Biochemist: The target is an acylphosphatase from an unclassified Bacteroidota bacterium: MNSVSRVRIVITGNAQRVGFRHRAFQAAVALGITGKAMYVDQSLVIEAEGNDSDLGMFISWCHKGPAGSVIDNIEVVAIEKLHSKSFDIVSGVLAAKPLVTINV

The starting nanobody, numbered sequentially along its chain, is: DVQLVESGGGLVHPGGSLRLSCAASGRTSSRYPMGWFRQAPGKDREFVAAIFASTGLAYYADSVQGRFTISRDNDKNSVYLQMNSLKPEDTAVYYCAASRPGRINKRGDSLDYWGRGTQVTVSS

This is the structural model for those sequences.
């Protein structure tokens, strides 16, 4: 049975220099994944929601990334579903805030 | 603290199978995956497969998709990697990795604990 899950993916490395956010959007649309992608300081933060099969494929794609990617670290954590209807790009680069991490 | 002990590695002919086990002592986080990474001589460590305890969601590197299956026994706090149709390029040290519950992850450092590794050699 294909249940639906949501994850947060945090990627460090050269994501901004290789357009990782936009490529993640393209991959998500191709796989029927909803959620959002944003740059936060030096990280790419993606929330991705979908059935487990497609979500697994999307997470696998993130571990490789677009051509030219250098991934220094990648974190994947399960989070509560939001029943998103689209995959959105959050423009610009956000500054990290305590609500992004548990480091207060 | 969490300690991870891998087992099940060995020497196998191409096309053969092996099953790796990883036993975790201590509490692990159900919101973070447990998984396997591997490192071949002269290469960077690479992701192999991971699974979430809470949902059973599993995901795999492209190079092992369809050949490897990850599973978890929550009662034994263990994770397994069934490796079928093994190829010489699967030769590597395989590491189990996990995070502890309540860990604050400030910079995307994903997995806090790593095992010592188990050698898998695929050769005729």
């Amino acid at each position: 049975m294909n249940s639906v899950s949501r994850v947060r993916i945090v990627i460090t490395g050269n994501a901004q220099r290789v357009g990782f956010r936009h490529r993640a959007f393209q991959a998500a649309v191709a796989l029927g994944i909803t959620g959002k992608a944003m740059y936060v300081d030096q990280s790419l933060v993606i929330e991705a929601e979908g059935n487990d099969s497609d979500l697994g494929m999307f997470i696998s794609w993130c571990h490789k990334g677009p051509a030219g990617s250098v991934i220094d670290n990648i974190e994947v954590v399960a989070i509560e579903k939001l029943h998103s209807k689209s995959f959105d790009i959050v423009s610009g680069v956000l500054a990290a805030k305590p609500l992004v991490t548990i480091n207060v | 603290d969490v300690q991870l002990v891998e087992s099940g590695g060995g020497l196998v002919h191409p096309g053969g199978s092996l099953r790796l086990s990883c036993a975790a002592s201590g509490r692990t986080s159900s919101r973070y995956p447990m998984g396997w990474f591997r490192q071949a001589p002269g290469k960077d460590r690479e992701f192999v497969a991971a699974i979430f305890a809470s949902t059973g969601l599993a995901y795999y590197a492209d190079s092992v998709q369809g050949r490897f299956t990850i599973s978890r026994d929550n009662d034994k706090n263990s994770v397994y990697l069934q490796m079928n149709s093994l190829k010489p390029e699967d030769t590597a040290v395989y590491y189990c990795a996990a995070s502890r519950p309540g860990r604050i992850n400030k910079r995307g450092d994903s997995l806090d604990y790593w095992g010592r590794g188990t050698q898998v050699t695929v050769s005729s």

How does it sit?

Structural biologist: It lies across a helix and a strand. Binder Phe47, Leu57, Tyr59 and Tyr60 meet the target helix from Asp52 to His63, while Arg31, Tyr32, Phe52, Asp109 and Ser110 line the target strand from Asn73 to Ala78. All structures and outcomes here come from computation, not laboratory measurement.

Biochemist: Each round changes the parent sequence, the best binder so far. What does Tyr32Trp+Ile104Leu do?

Structural biologist: Tyr32 in CDR1 hydrogen-bonds to target Glu75 and rests against Val77; Ile104 in CDR3 grazes target Ile102. Predicted affinity decreases sharply. No reliable pose emerges, so neither change can be singled out.

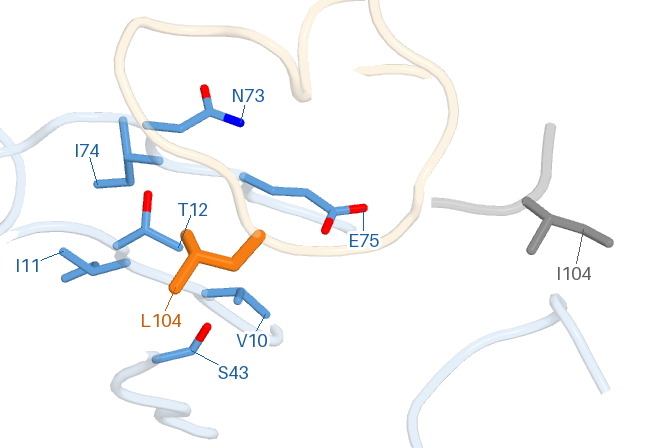
Ile104Leu overlaid on the parent pose near target Asn73 to Glu75, with the old side chain gray, the new orange and target residues blue. In every panel, a dashed line is a polar contact in that particular model; the description keeps to bonds found in a majority of the models.

Biochemist: And Thr55Ser+Gly108Thr?

Structural biologist: Thr55 in CDR2 brushes target Ser5 and Asp52, and Gly108 in CDR3 brushes Glu75. Predicted affinity increases, making this the parent sequence. Ser55 makes no lasting contact and Thr108 only skims target Asn73, but binder Asp109 gains a backbone hydrogen bond to Asn73, so the benefit may be indirect.

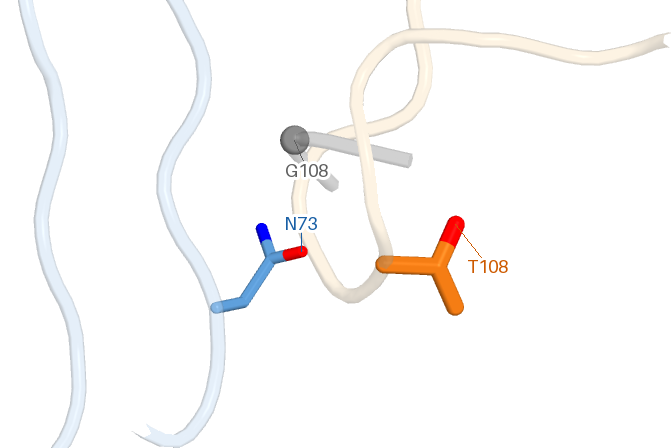
Gly108Thr beside target Asn73, with the old binder overlaid on the new pose.

Biochemist: What about Arg31Ile+Pro101Ser?

Structural biologist: Arg31 touches target Val77 and bonds to Ala78 through the backbone, but sits near the likewise positive Arg8. Pro101 in CDR3 has no stable contact. Predicted affinity increases, and both changes carry forward. Neither new residue holds the target, but the pose shifts: binder Tyr32 lets go, Arg103 forms a salt bridge with target Glu75, and binder Gln65 hydrogen-bonds to target Ser60. Less charge repulsion or a freer loop could be responsible.

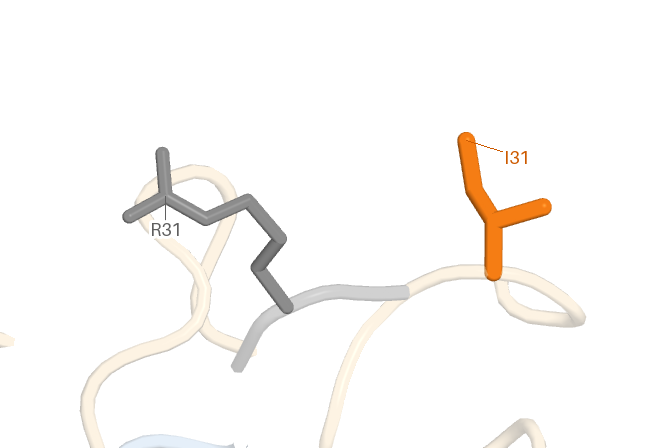
Arg31Ile, with the old binder overlaid on the new pose and no target residue close enough to draw.

Biochemist: How does Ala58Tyr+Ile104Leu fare?

Structural biologist: Ala58 in CDR2 grazes target Gly56, and Ile104 now bonds backbone to backbone with target Val76. There is a large decrease in predicted affinity, with no dependable pose to explain it.

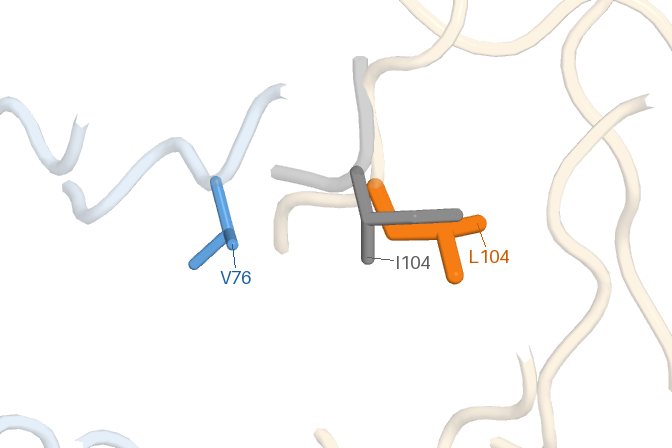
Ile104Leu beside target Val76.

Biochemist: Next is Gly102Trp+Asn105Thr.

Structural biologist: In CDR3, Gly102 skims target Val76 to Ala78, while Asn105 packs against and hydrogen-bonds to Asn73 and Glu75. Predicted affinity decreases steeply. Trp102 gains a backbone bond to target Val76, but Thr105 keeps only the Asn73 packing, and binder Phe47, Phe52 and Tyr59 each lose a contact. The new bonds that appear apparently cannot offset those losses.

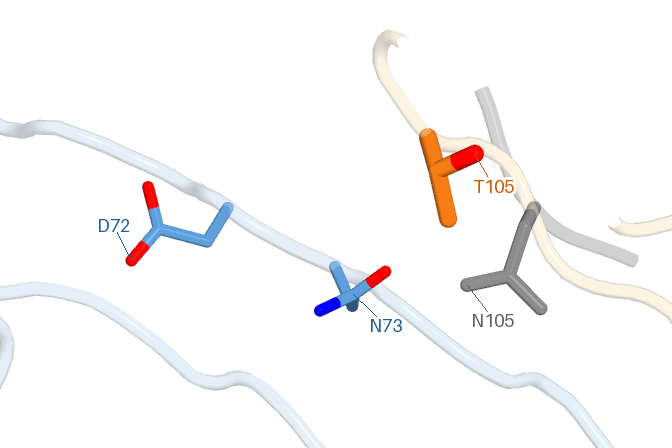
Asn105Thr near target Asp72 and Asn73, with the old binder overlaid on the new pose.

Biochemist: And Leu57Asp+Gly102Trp?

Structural biologist: Leu57 in CDR2 nestles against target Asp52, Leu55 and Ile59; Gly102 lies lightly along the strand. Predicted affinity decreases greatly, and no trustworthy pose remains. A carboxylate should suit poorly a greasy patch beside another aspartate, though tryptophan may also contribute.

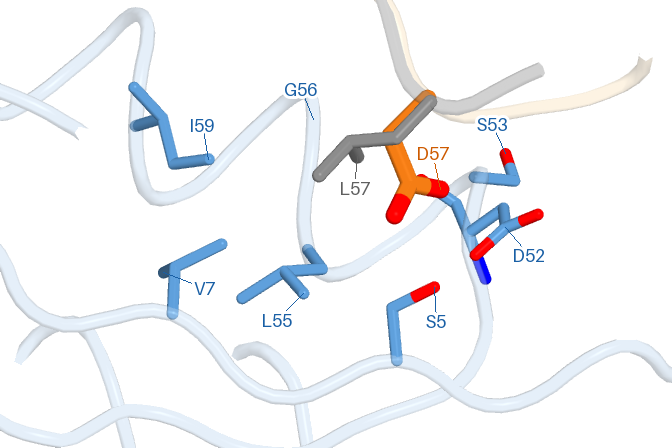
Leu57Asp overlaid on the parent pose near target Asp52, Leu55 and Ile59.

Biochemist: What does Phe52Leu do alone?

Structural biologist: Phe52 in CDR2 covers target Val76, Val77 and Ala78. The decrease in predicted affinity is large. Leucine merely brushes target Val7 and Ala78, and binder Asn105 loses both hydrogen bonds. Leucine probably lacks the reach to fill this patch.

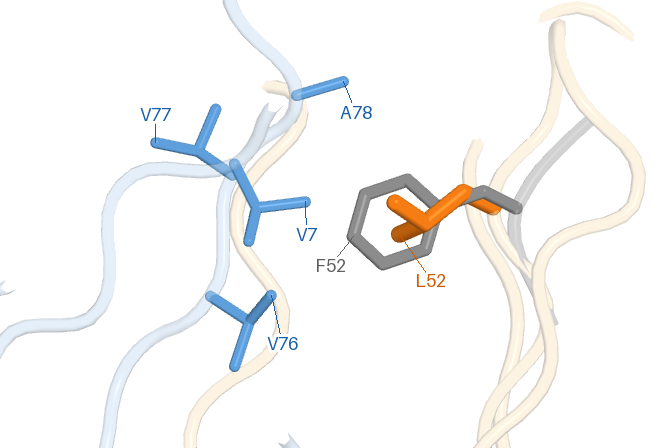
Phe52Leu near target Val7 and Val76 to Ala78.

Biochemist: And Phe52Leu+Gly56Phe?

Structural biologist: Phe52 covers that same patch, and binder Gly56 just reaches target Asp52. Again predicted affinity decreases heavily. Leu52 grazes only target Val7, Phe56 adds no real packing, and the Asn105 bonds go. The new ring does not appear to replace the old one.

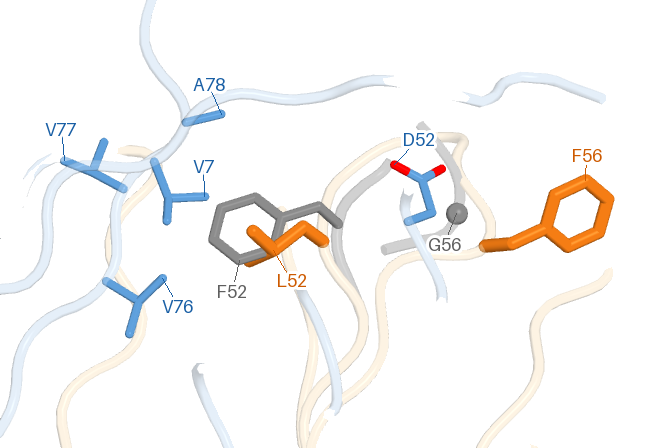
Phe52Leu+Gly56Phe near target Val7, Asp52 and Val76 to Ala78.

Biochemist: What happens with Arg103Phe?

Structural biologist: Arg103 in CDR3 lies over target Glu75 and Val77, forming a salt bridge with the former. Predicted affinity decreases sharply, leaving no credible pose. Phenylalanine cannot pair with a carboxylate, which likely matters.

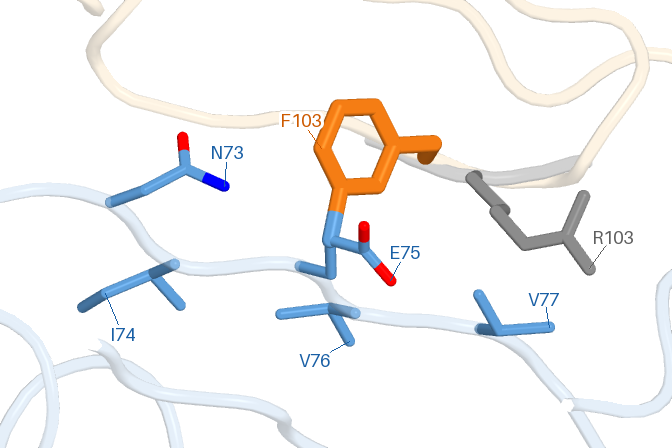
Arg103Phe beside the target strand from Asn73 to Val77.

Biochemist: And Ala58Tyr+Arg103Lys?

Structural biologist: Ala58 grazes target Gly56, while Arg103 holds that salt bridge. This time predicted affinity decreases, though less severely. Tyr58 still only grazes. Lysine keeps the packing but not the bridge, and binder Asn105 loses its bond to target Glu75. Arginine's reach and shape may matter beyond its charge, although this pair cannot isolate that.

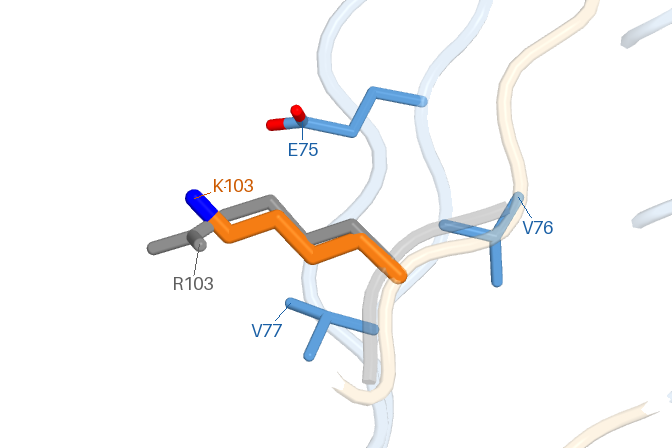
Arg103Lys beside target Glu75, Val76 and Val77.

Biochemist: How about Tyr59Val+Asn105Thr?

Structural biologist: Tyr59 in CDR2 spans target Gly56, Ile59, His63 and Val76; Asn105 bonds to Asn73 and Glu75. A steep decrease in predicted affinity follows, without a convincing pose. Valine is probably too small to link helix and strand, but threonine may share the blame.

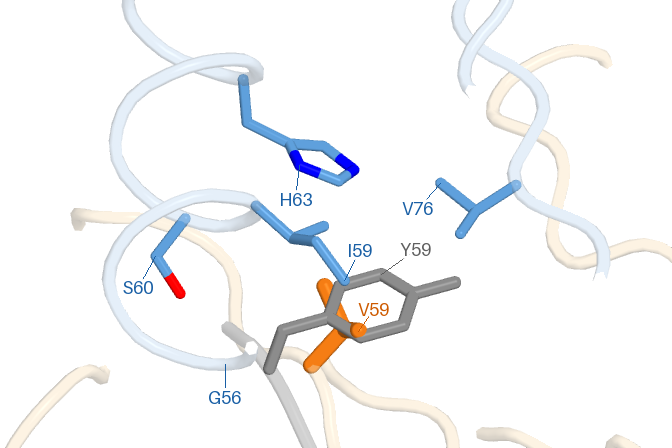
Tyr59Val near target Gly56, Ile59, Ser60, His63 and Val76.

Biochemist: What about Ile104Leu by itself?

Structural biologist: Ile104 makes the backbone bond to target Val76. Predicted affinity decreases greatly. That bond survives, yet binder Asn105 loses its packing on target Asn73 and its bond to Glu75, and binder Asp62 slips off target Lys64. Beta-branched isoleucine favors an extended backbone and may keep its neighbors aligned. This change could also account for both earlier pairs containing it.

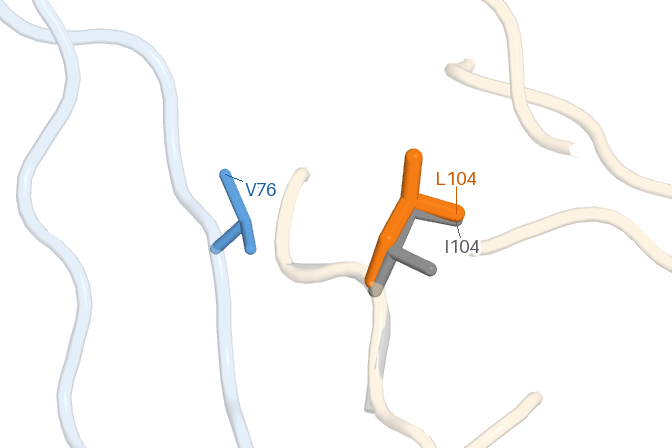
Ile104Leu next to target Val76.

Biochemist: And Phe52Leu+Ser55Thr?

Structural biologist: Phe52 covers target Val76 to Ala78, and Ser55 now hydrogen-bonds to target Ser5. Predicted affinity shows a large decrease, with no settled pose. Leucine is costly alone, so the effect of restoring threonine is unclear.

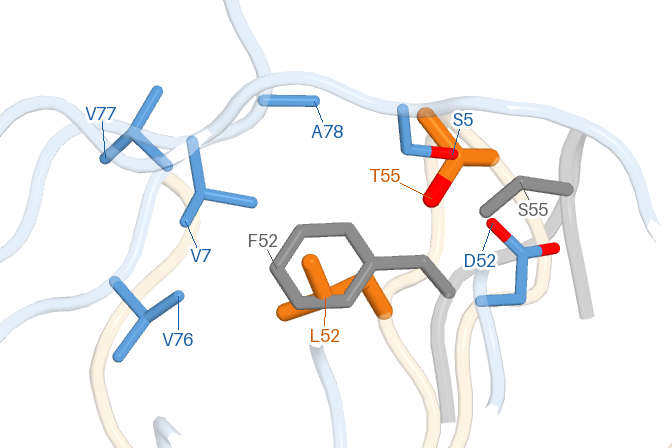
Phe52Leu+Ser55Thr near target Ser5, Val7, Asp52 and Val76 to Ala78.

Biochemist: What does Lys106Ile do?

Structural biologist: Lys106 in CDR3 hydrogen-bonds to the backbone of target Ile71, packs against Ile74, and makes backbone bonds to Asn73 and Ile74. Predicted affinity increases, giving a new parent sequence. Isoleucine gives up the Ile71 bond, keeps both backbone bonds, and packs against Asn73 instead of Ile74. A less flexible, nonpolar side chain plausibly sits more comfortably along this strand.

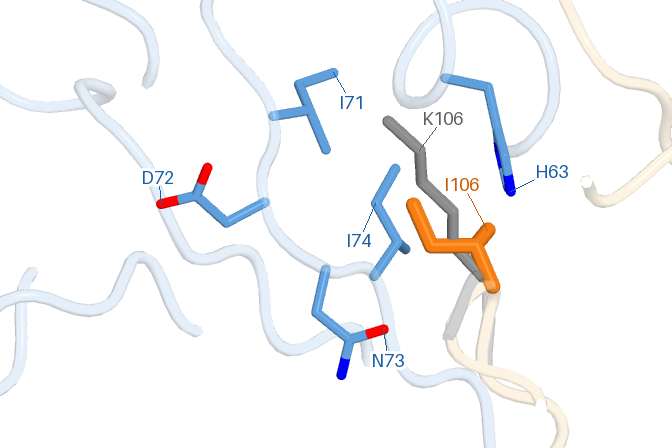
Lys106Ile near target His63 and Ile71 to Ile74.

Biochemist: And Phe52Met+Asn105Ser?

Structural biologist: Phe52 covers target Val76 to Ala78, and Asn105 bonds to Asn73 and Glu75. Here predicted affinity increases, and the pair is kept. Met52 packs against target Val76 and Ala78, perhaps reaching where leucine cannot. Ser105 retains the Asn73 bond and Glu75 packing. Binder Ile106 gains packing on target Ile74 and binder Asp62 a salt bridge with target Lys64, though two backbone bonds to Asn73 go. Neither change earns sole credit.

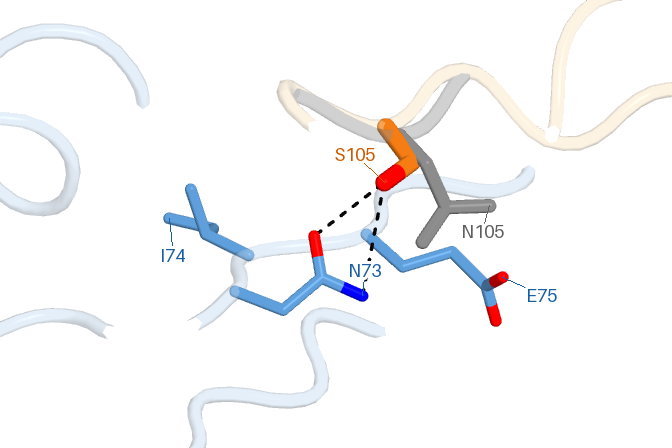
Asn105Ser beside target Asn73, Ile74 and Glu75.

Biochemist: What about Ser105Gly+Ile106Thr?

Structural biologist: Ser105 bonds to target Asn73 and touches Glu75; Ile106 packs against Asn73 and Ile74. Predicted affinity decreases. Glycine only skims the strand, threonine trades packing for extra hydrogen bonds, and binder Arg103 loses its packing on target Glu75. The added bonds seem not to repay the lost packing.

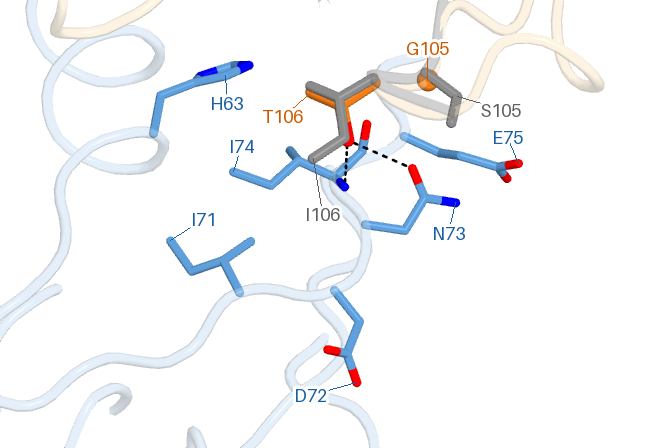
Ser105Gly+Ile106Thr near target His63 and Ile71 to Glu75.

Biochemist: Which design is best overall?

Structural biologist: The one carrying Arg31Ile+Phe52Met+Thr55Ser+Pro101Ser+Asn105Ser+Lys106Ile+Gly108Thr. Its predicted affinity is far above the starting design's, and its interface is modelled with confidence.

Its sequence is: DVQLVESGGGLVHPGGSLRLSCAASGRTSSIYPMGWFRQAPGKDREFVAAIMASSGLAYYADSVQGRFTISRDNDKNSVYLQMNSLKPEDTAVYYCAASRSGRISIRTDSLDYWGRGTQVTVSS

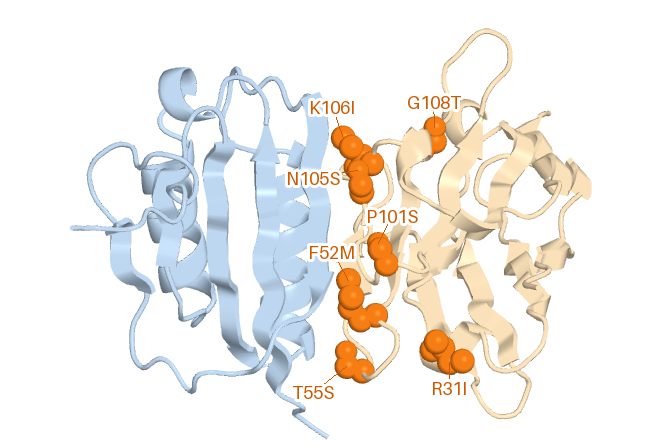
The final complex, with the target pale blue, the binder pale orange and side chains that differ from the start as orange spheres.

Biochemist: So what does this target want from a binder?

Structural biologist: The predictions favor a CDR3 running along the target strand, with backbone bonds to Ile74 and Val76. On the binder, that means arginine at 103 for target Glu75, isoleucine at 104, a hydrogen-bonding side chain such as serine at 105 for target Asn73, and nonpolar isoleucine at 106.

In CDR2, they favor methionine or phenylalanine at 52, leucine at 57 and tyrosine at 59 over the hydrophobic surface of helix and strand. Framework Phe47, Tyr60, Asp62 and Gln65 hold target Ser60, His63 and Lys64.

They argue against leucine at binder position 52 or 104 and against replacing Arg103. Aspartate at 57, valine at 59, tryptophan at 102 and threonine at 105 also look risky, though each appears only alongside another change.